A lysine reaches out from a helix on our target, a positive charge just along from a greasy patch of alanine, leucine and valine. The protein is a eukaryotic tautomerase, and our binder is an antibody Fv. Every structure and every effect on binding you will see is computed, with nothing measured at the bench.

Here is the target: MPTVTIDTSATIADTAVPELINAMSLVLSKAAGAPPEHVHINLRTACTMTWGSKLGGRDGNPHTAQLRLTLGSPLEAAPKNAIITGICELLAPHVPKASTQFYFENVSIDNLAIDGLLLPDLIARDAPKA

And here is the starting antibody: VH: QVQLQQSGAELVKPGASVKLSCKASGYTFTKYLMYWVKQRPGQGLEWIGEIFPFNDDINFNEKFKSKATLTVDKSSSTAYMQLSSLTSEDSAVYYCTRYNSDSYWGQGTLVTVSA VL: DIQMTQSPASLSVSVGETVTITCRASENIMFNLAWYQQKQGKSPQLLVYAASKLADGVPSRFSGSGSGTQYSLKINSLQSEDFGSYYCQHYSKYPNTFGGGTKLEIK

Co-folded model of the target and the binder:
């Protein structure tokens, strides 16, 4: 289950957020090989952030964004590039690509929990009966 | 309001091709996935495949990969599905639907393949 | 591909009865399951997503449940407008296959 936290200094209109998130989920889904429903996005806008030691989006300084992607296994360069290109294009109305940073991190499924269980325990609980 | 308006019924001969259209309105066409679904008379639903208009990414049910071609025209907000080498097995209602949000389906296009 | 086995294939019931329709997936689908209703001559409409969440405007007499490979749609106190066909669909991985459907008919 890919998880993405996005921090940006930019303000994004509430009416534009649903379609933006949906499109981002589809870009991530294709590249990570997971259904869009397995992609989870935290979008935080209007953040106090610096770029080049100045506040993003103030006094002529560009807006900035940081994306932290948590994945169950490492991606090859081509899928990473697809994510970077697609997300930068989707964010382009709000944040220049030159001030958009991406961090790719990996977390074993053994360290993921949902429904009050570690993922391996959840899978074992819900396995088909013999 | 979100609407998916599909092209009209088709009566075609075996071996021909047909191109079905699905015109979207009321939302940003490039930001949502478009699904295609087949329903033969008196039978259930089959997922044919999907296209993401943002970048033309396509995923197919392997069963339909050689039968169907999915395209979009961003300028007209229209998705297309071409069905080739038609046989009687292709006689069905075909739906387009906007995936991963509310339930928005086209009205369906009846394709009848008859000698 | 994940196979979805939906049962029963058809059901003849009276208004006011409680109905349960089931879907079994050939592997764990992690709550990635939707239920659709299709009335005669109409397009399918979403009832339930994420196994248990009602779509907007769906009456509370509908409920979804299940986990892993076993999922159910329950209709309490059946109404005359509830007759039609019902389909489950998983979206855990490609292809996002449908169950075979359940036709709900007036007894």
């Amino acid at each position: 289950m890919p998880t993405v936290t996005i921090d940006t200094s930019a303000t994004i209109a509430d009416t534009a957020v649903p379609e933006l998130i949906n499109a981002m989920s589809l870009v991530l889904s294709k590249a990570a090989g997971a259904p869009p429903e397995h992609v989870h996005i935290n979008l935080r806008t209007a953040c106090t952030m610096t770029w080049g030691s100045k506040l993003g989006g103030r006094d002529g300084n560009p807006h900035t964004a940081q994306l932290r992607l948590t994945l169950g296994s490492p991606l090859e360069a081509a899928p990473k590039n697809a994510i970077i290109t697609g997300i930068c294009e989707l964010l382009a109305p709000h944040v220049p690509k030159a001030s958009t940073q991406f961090y790719f991190e990996n977390v074993s499924i053994d360290n993921l929990a949902i429904d009050g269980l570690l993922l391996p325990d959840l899978i074992a609980r819900d396995a088909p009966k013999a | 309001q979100v609407q998916l308006q599909q092209s009209g019924a088709e009566l075609v001969k075996p071996g021909a091709s047909v191109k079905l259209s699905c015109k979207a309105s009321g939302y940003t066409f490039t930001k949502y996935l478009m699904y295609w679904v087949k329903q033969r008379p008196g039978q259930g639903l089959e997922w044919i495949g999907e296209i993401f208009p943002f970048n033309d990414d396509i995923n197919f049910n392997e069963k339909f990969k050689s039968k169907a071609t999915l395209t979009v025209d961003k300028s007209s907000s229209t998705a297309y599905m071409q069905l080739s080498s038609l046989t009687s097995e292709d006689s069905a209602v075909y739906y387009c639907t906007r995936y991963n949000s509310d339930s928005y389906w086209g009205q369906g296009t009846l394709v009848t393949v008859s000698a | 591909d994940i196979q979805m086995t939906q049962s029963p294939a058809s059901l003849s019931v009276s208004v006011g009865e409680t109905v349960t329709i089931t879907c079994r997936a050939s592997e764990n689908i992690m709550f990635n399951l939707a239920w659709y209703q299709q009335k005669q001559g109409k397009s399918p409409q979403l009832l339930v997503y994420a196994a248990s969440k009602l779509a907007d405007g769906v009456p509370s007499r509908f409920s979804g449940s299940g986990s892993g490979t076993q999922y159910s749609l329950k209709i309490n106190s059946l109404q005359s407008e509830d007759f039609g066909s019902y389909y489950c669909q998983h979206y855990s991985k490609y292809p996002n296959t449908f169950g075979g459907g359940t036709k709900l008919e007036i007894k």

Heavy-chain residues carry the prefix H:, light-chain residues L:, and target residues none. Numbering runs sequentially along each chain, without a standard antibody scheme.

Our lysine is K30. At the start, the heavy chain lies along its helix, meeting E19, N22, A23, L26, V27 and K30, and reaches across to G86, E89 and L90. The light chain touches H38, L122 and P128, and both chains meet E37. Each mutant is built on the running best and compared with it.

## Mutant 1: L:M30W/L:N32V

We begin with a pair of mutations in CDR-L1, L:M30W/L:N32V, and predicted affinity increases greatly. The methionine rests on L122, whereas the tryptophan lies against H38, L119 and I123 and makes a backbone hydrogen bond with H38. The valine gives up the asparagine's hydrogen bond to H38 but stays against it and adds P35.

The heavy chain responds too. H:E50 and H:D57 form salt bridges with K30 and H:F52 packs against it, while H:Y99 eases off E37. Better burial of nonpolar surface is a plausible explanation, though we cannot divide the credit between the mutations. This pair becomes the running best.

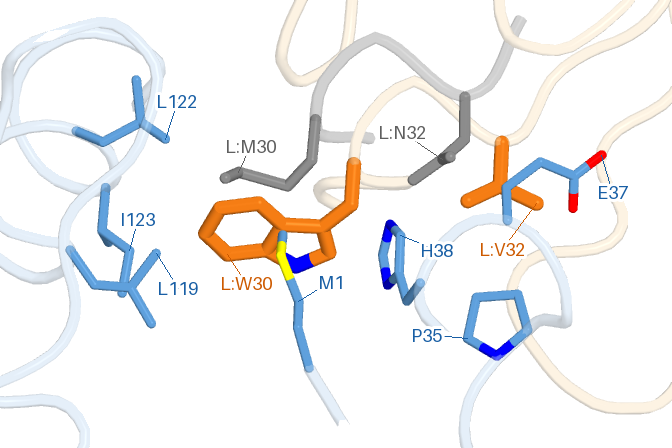
L:M30W/L:N32V near P35, H38, L119, L122 and I123, with old side chains in gray, new ones in orange and target residues in blue. Dashes in these pictures mark polar contacts in a single prediction; the text goes by what most predictions agree on, which may be fewer bonds.

## Mutant 2: H:F52Y

Now add a hydroxyl in CDR-H2, with H:F52Y. The result is a large predicted loss. Phenylalanine covers A23, L26 and K30; tyrosine hydrogen bonds to the backbone of A23 but packs only on L26. Nearby, H:K31 loses its salt bridge to E19 and its contact with L90. I read this as a snug nonpolar site, where accommodating the hydroxyl costs more than its hydrogen bond returns.

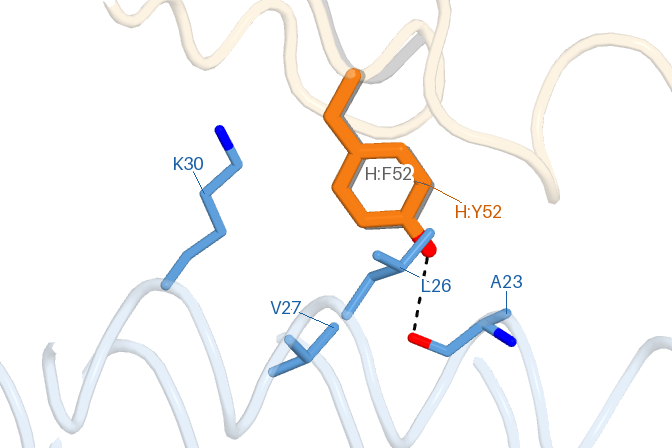
H:F52Y beside target residues A23, L26, V27 and K30.

## Mutant 3: L:F31K

Back in CDR-L1, L:F31K is predicted to be beneficial. The phenylalanine only grazes D126, and the lysine only grazes D115, so direct contacts explain little. Perhaps a positive charge suits this acidic edge better than an exposed ring, although no salt bridge appears. We carry the lysine forward.

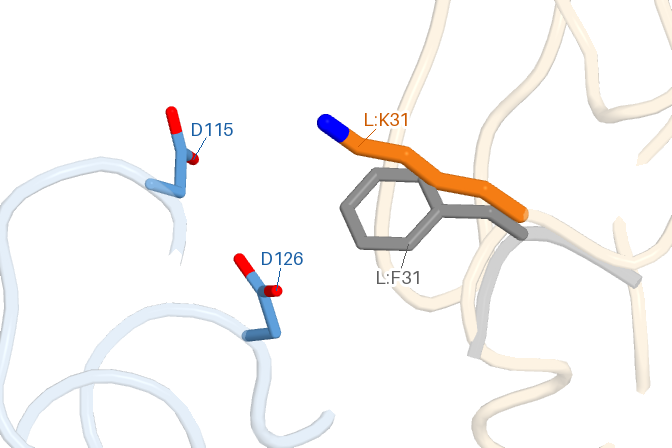
L:F31K with target residues D115 and D126.

## Mutant 4: H:K31H

H:K31H, in CDR-H1, ranks higher than the running best. Histidine keeps the lysine's packing against E19, A23 and L90, along with the backbone hydrogen bond to N22. What goes is the salt bridge to E19, so that charge pair is evidently dispensable in the model. A compact ring may fit this partly nonpolar spot better than a flexible, charged chain. The histidine stays.

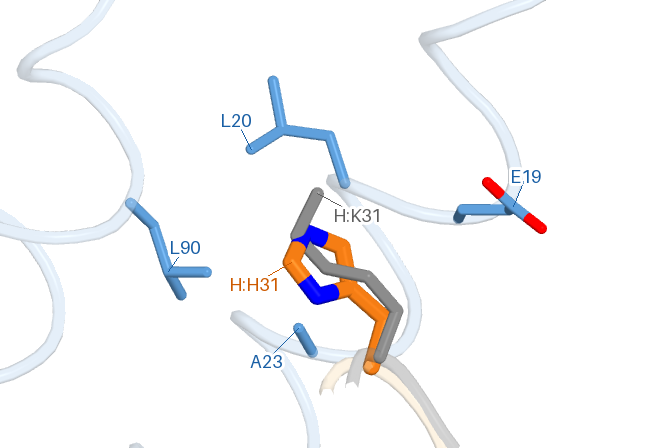
H:K31H among target residues E19, L20, A23 and L90.

## Mutant 5: H:L33Y

Further along that loop we have H:L33Y, and predicted affinity decreases sharply. Both side chains sit on L26, so look at the neighbors. K30 loses its salt bridge with H:E50 and its packing with H:F52, picking up a hydrogen bond from H:N59 instead, and H:H31 comes away from L90. The larger ring probably crowds the arrangement around K30. We keep leucine.

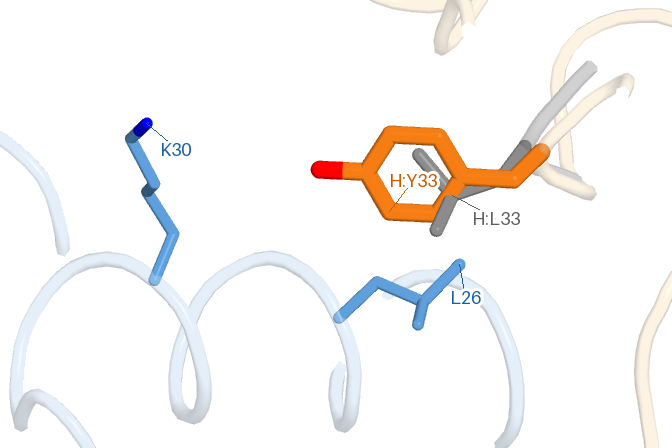
H:L33Y next to target residues L26 and K30.

## Mutant 6: L:S92F

Over in CDR-L3, L:S92F is predicted to be neutral. Serine hardly reaches P35, while phenylalanine packs against it. Aromatic rings often sit well on proline, but here the added contact brings no clear benefit, and the running best is unchanged.

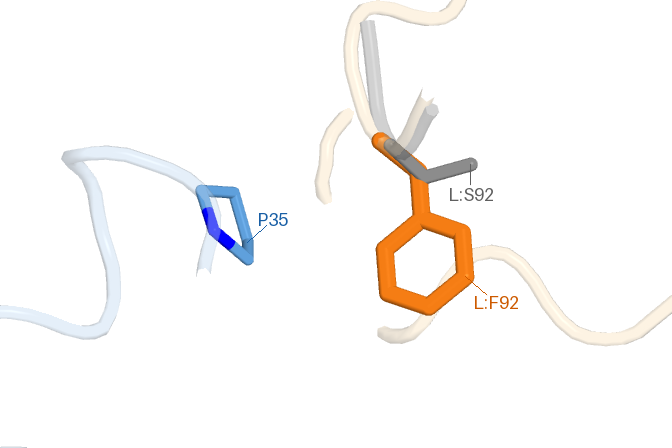
L:S92F beside target residue P35.

## Mutant 7: H:Y27R/H:F54Y

H:Y27R/H:F54Y alters CDR-H1 and CDR-H2 together. This mutant is much less likely to bind, by the model. Arginine, like the tyrosine before it, only brushes E19, and next door H:T28 loses its backbone hydrogen bond to that glutamate. H:F54 spans V27, G86, E89 and L90, whereas tyrosine there retains just E89 and L90. A disturbed loop and a poorly accommodated hydroxyl could both contribute; this mutant cannot separate them. Neither mutation is kept.

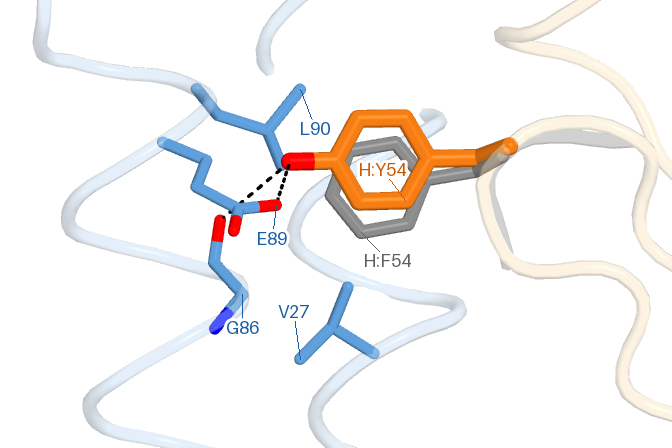
H:F54Y with target residues V27, G86, E89 and L90.

## Mutant 8: H:D57R

What about reversing a charge in CDR-H2? H:D57R is predicted to be strongly deleterious. The aspartate packs against K30 and forms a salt bridge with it. With arginine, the model cannot place the antibody reliably, so we have no new contacts to interpret. Repulsion from a long, positive side chain facing K30 is the natural inference.

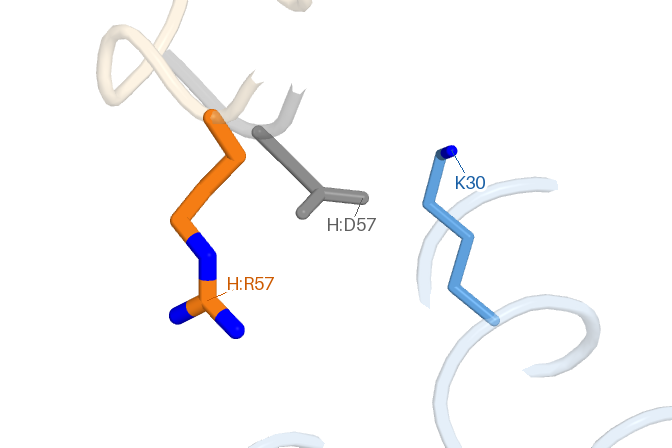
H:D57R laid onto the earlier design's pose, beside target residue K30.

## Mutant 9: L:Y94D

With L:Y94D, in CDR-L3, predicted affinity is essentially unchanged. The tyrosine hydrogen bonds to K30, and the aspartate makes no lasting contact with the target. You might expect an acid to suit the lysine, but it may be too short to reach. The hydrogen bond itself seems to matter little. Tyrosine remains in the running best.

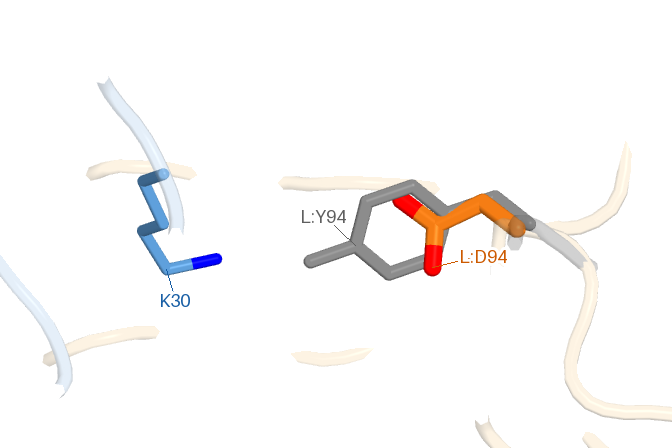
L:Y94D and target residue K30.

## Mutant 10: H:Y32L

We return to CDR-H1 for H:Y32L, which gives a predicted loss. Tyrosine lies against E19 and N22, while leucine only skims those residues and L26. The broad ring probably covers this polar stretch of helix in a way that a shorter, branched side chain cannot, so we keep it.

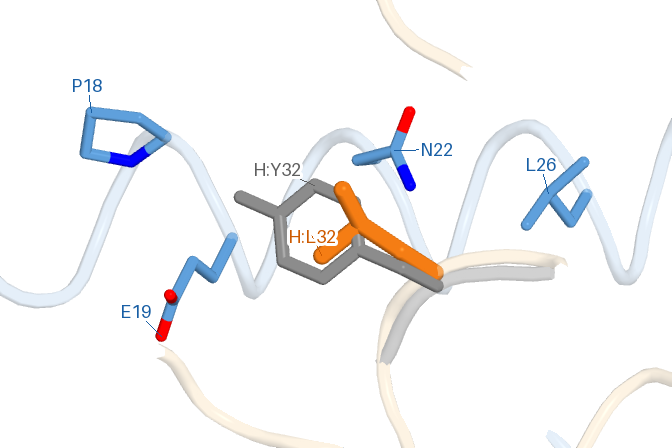
H:Y32L near target residues P18, E19, N22 and L26.

## Mutant 11: H:D57W

H:D57W puts a large aromatic into CDR-H2, and the mutant ranks lower. Tryptophan cannot make the aspartate's salt bridge, but it stays against K30 and extends to V27 and A82. Meanwhile K30 exchanges its contact with H:F52 for one with H:L33. So the side chain touches more of the target and still fares worse. Its bulk may be awkward here, though the contacts alone do not settle that.

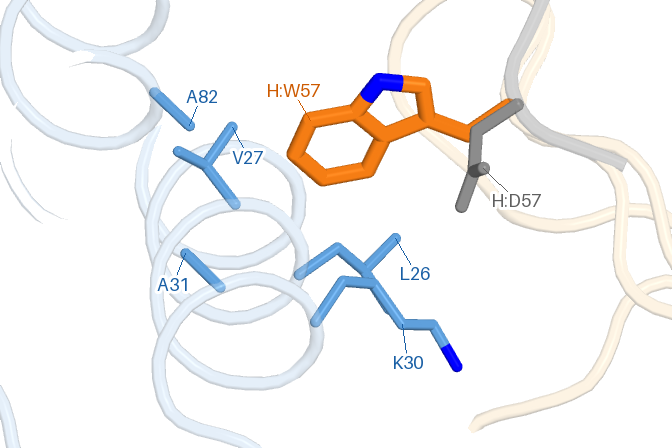
H:D57W with target residues L26, V27, K30, A31 and A82.

## Mutant 12: H:Y27Q

Next comes H:Y27Q, on its own in CDR-H1. Predicted affinity decreases. Tyrosine and glutamine both make only glancing contact with E19, so the interface offers no explanation. An aromatic at this position often supports the fold of the loop, and that may be what we lose.

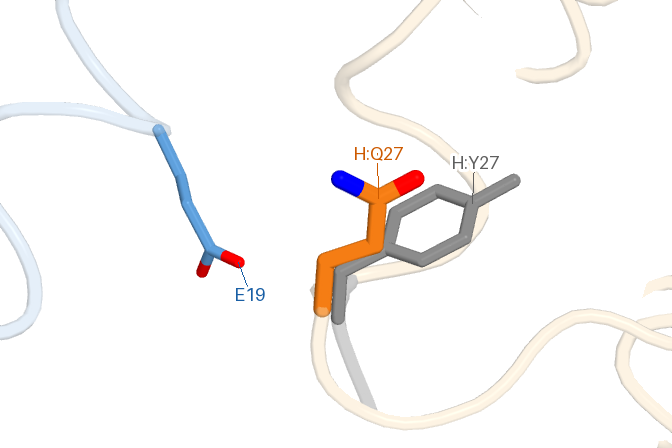
H:Y27Q beside target residue E19.

## Mutant 13: H:Y99F

Removing a hydroxyl in CDR-H3, with H:Y99F, leaves the ranking about where it is. In this comparison the tyrosine is only loosely in touch with E37, and phenylalanine has no persistent target contact. The hydroxyl appears to contribute little, but there is no advantage in dropping it, and tyrosine stays.

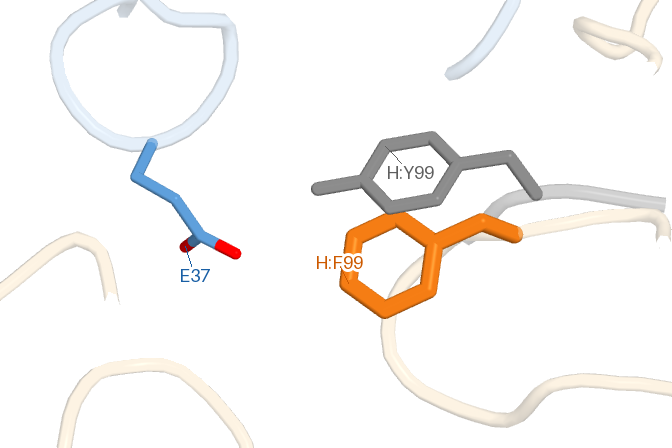
H:Y99F and target residue E37.

## Mutant 14: H:Y27K

H:Y27K places a positive charge in CDR-H1 and is predicted to be deleterious. The tyrosine's faint contact with E19 disappears, and lysine finds no stable partner on the target. Glutamine and lysine each do worse than tyrosine, as does the pair containing arginine. That pattern fits a ring that helps shape the loop.

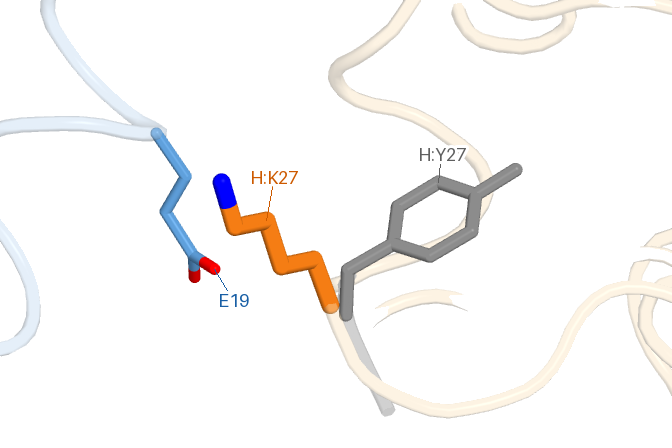
H:Y27K with target residue E19.

## Mutant 15: L:Y91S

Now we shrink a side chain in CDR-L3, with L:Y91S, and get a predicted gain. The tyrosine packs on E37 and hydrogen bonds to it, while serine merely brushes P35 and E37. Losing contacts does not account for an improvement. Possibly the smaller residue relieves crowding, or leaves the glutamate better exposed to water. Serine joins the running best.

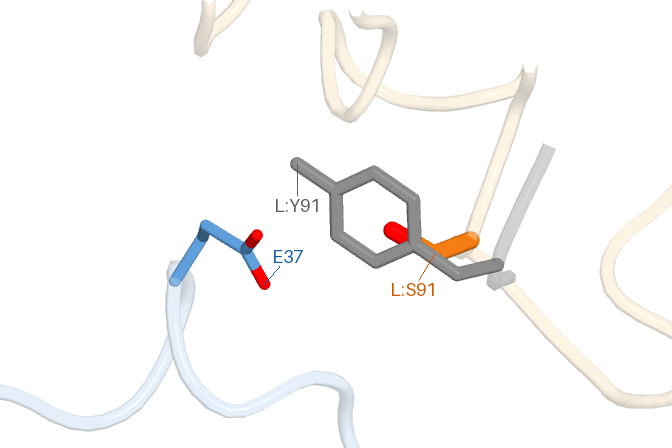
L:Y91S next to target residue E37.

## Mutant 16: H:F54I

H:F54I, in CDR-H2, makes the antibody less likely to bind, by the model. Phenylalanine bridges from V27 to G86, E89 and L90, but isoleucine holds only L90. Both are hydrophobic, so shape is the probable difference: a flat ring can reach across and lie close to a glycine. The tyrosine we saw earlier also loses V27 and G86. We retain phenylalanine.

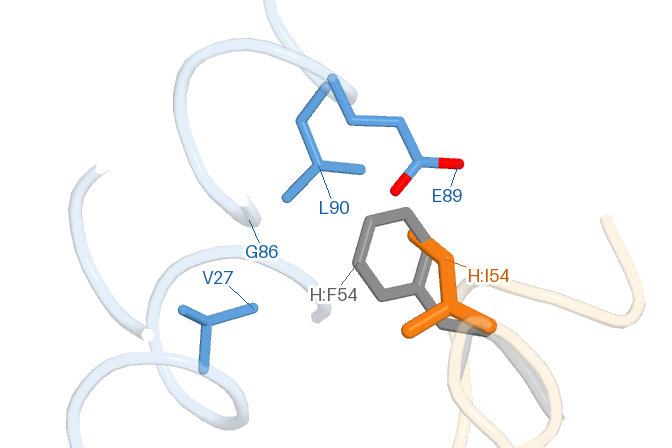
H:F54I among target residues V27, G86, E89 and L90.

## Mutant 17: H:D57F

For H:D57F, also in CDR-H2, the prediction is neutral. Phenylalanine packs on K30 without the aspartate's salt bridge. Around it, H:L33 gains K30, H:F52 shifts from K30 to V27, and H:Y99 settles against E37. This repacking may compensate for the missing charge pair. So the position tolerates an acid or a modest ring, while tryptophan and especially arginine rank lower. Aspartate stays.

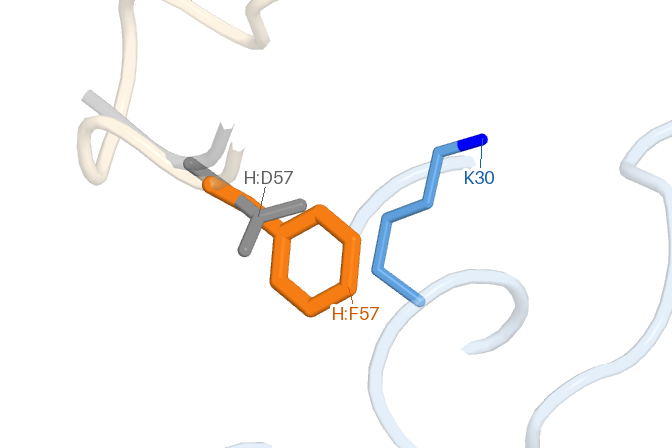
H:D57F beside target residue K30.

## What this target wants

The best design overall is the one from mutant 15, carrying H:K31H and L:M30W/L:F31K/L:N32V/L:Y91S. It ranks far higher than the start, and the model is confident in its interface.

Here is its sequence: VH: QVQLQQSGAELVKPGASVKLSCKASGYTFTHYLMYWVKQRPGQGLEWIGEIFPFNDDINFNEKFKSKATLTVDKSSSTAYMQLSSLTSEDSAVYYCTRYNSDSYWGQGTLVTVSA VL: DIQMTQSPASLSVSVGETVTITCRASENIWKVLAWYQQKQGKSPQLLVYAASKLADGVPSRFSGSGSGTQYSLKINSLQSEDFGSYYCQHSSKYPNTFGGGTKLEIK

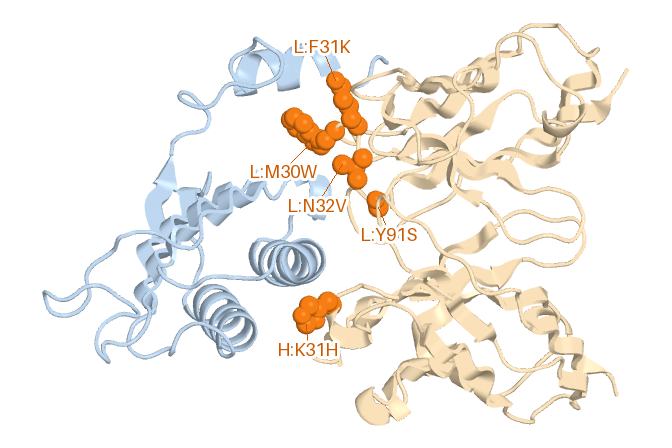
The final complex, with the target in pale blue, the binder in pale orange and side chains that differ from the start as orange spheres.

Along the K30 helix, the predictions favor close nonpolar packing: H:L33 on L26, H:F52 over A23, L26 and K30, and H:F54 reaching from V27 toward L90. Toward E19 and N22 they favor rings, with histidine at H:31 and tyrosine at H:32, alongside hydrogen bonds from H:T28. Tyrosine is also preferred at H:27, although it hardly meets the target. K30 itself pairs with H:E50 and H:D57, and phenylalanine can stand in for that aspartate.

On the light chain, the largest predicted gain comes from L:W30 and L:V32 together, covering the surface from P35 and H38 to L119 and I123. The model also prefers lysine at L:31 and a small serine at L:91, while the mutations tried at L:92, L:94 and H:99 make little difference.

What should you avoid? The predictions argue against a positive charge or a tryptophan at H:57, a hydroxyl at H:52, a bulky ring at H:33, and aliphatic replacements for the rings at H:32 and H:54. Throughout, they favor side chains that fit without disturbing their neighbors, even when that means giving up a hydrogen bond or a salt bridge.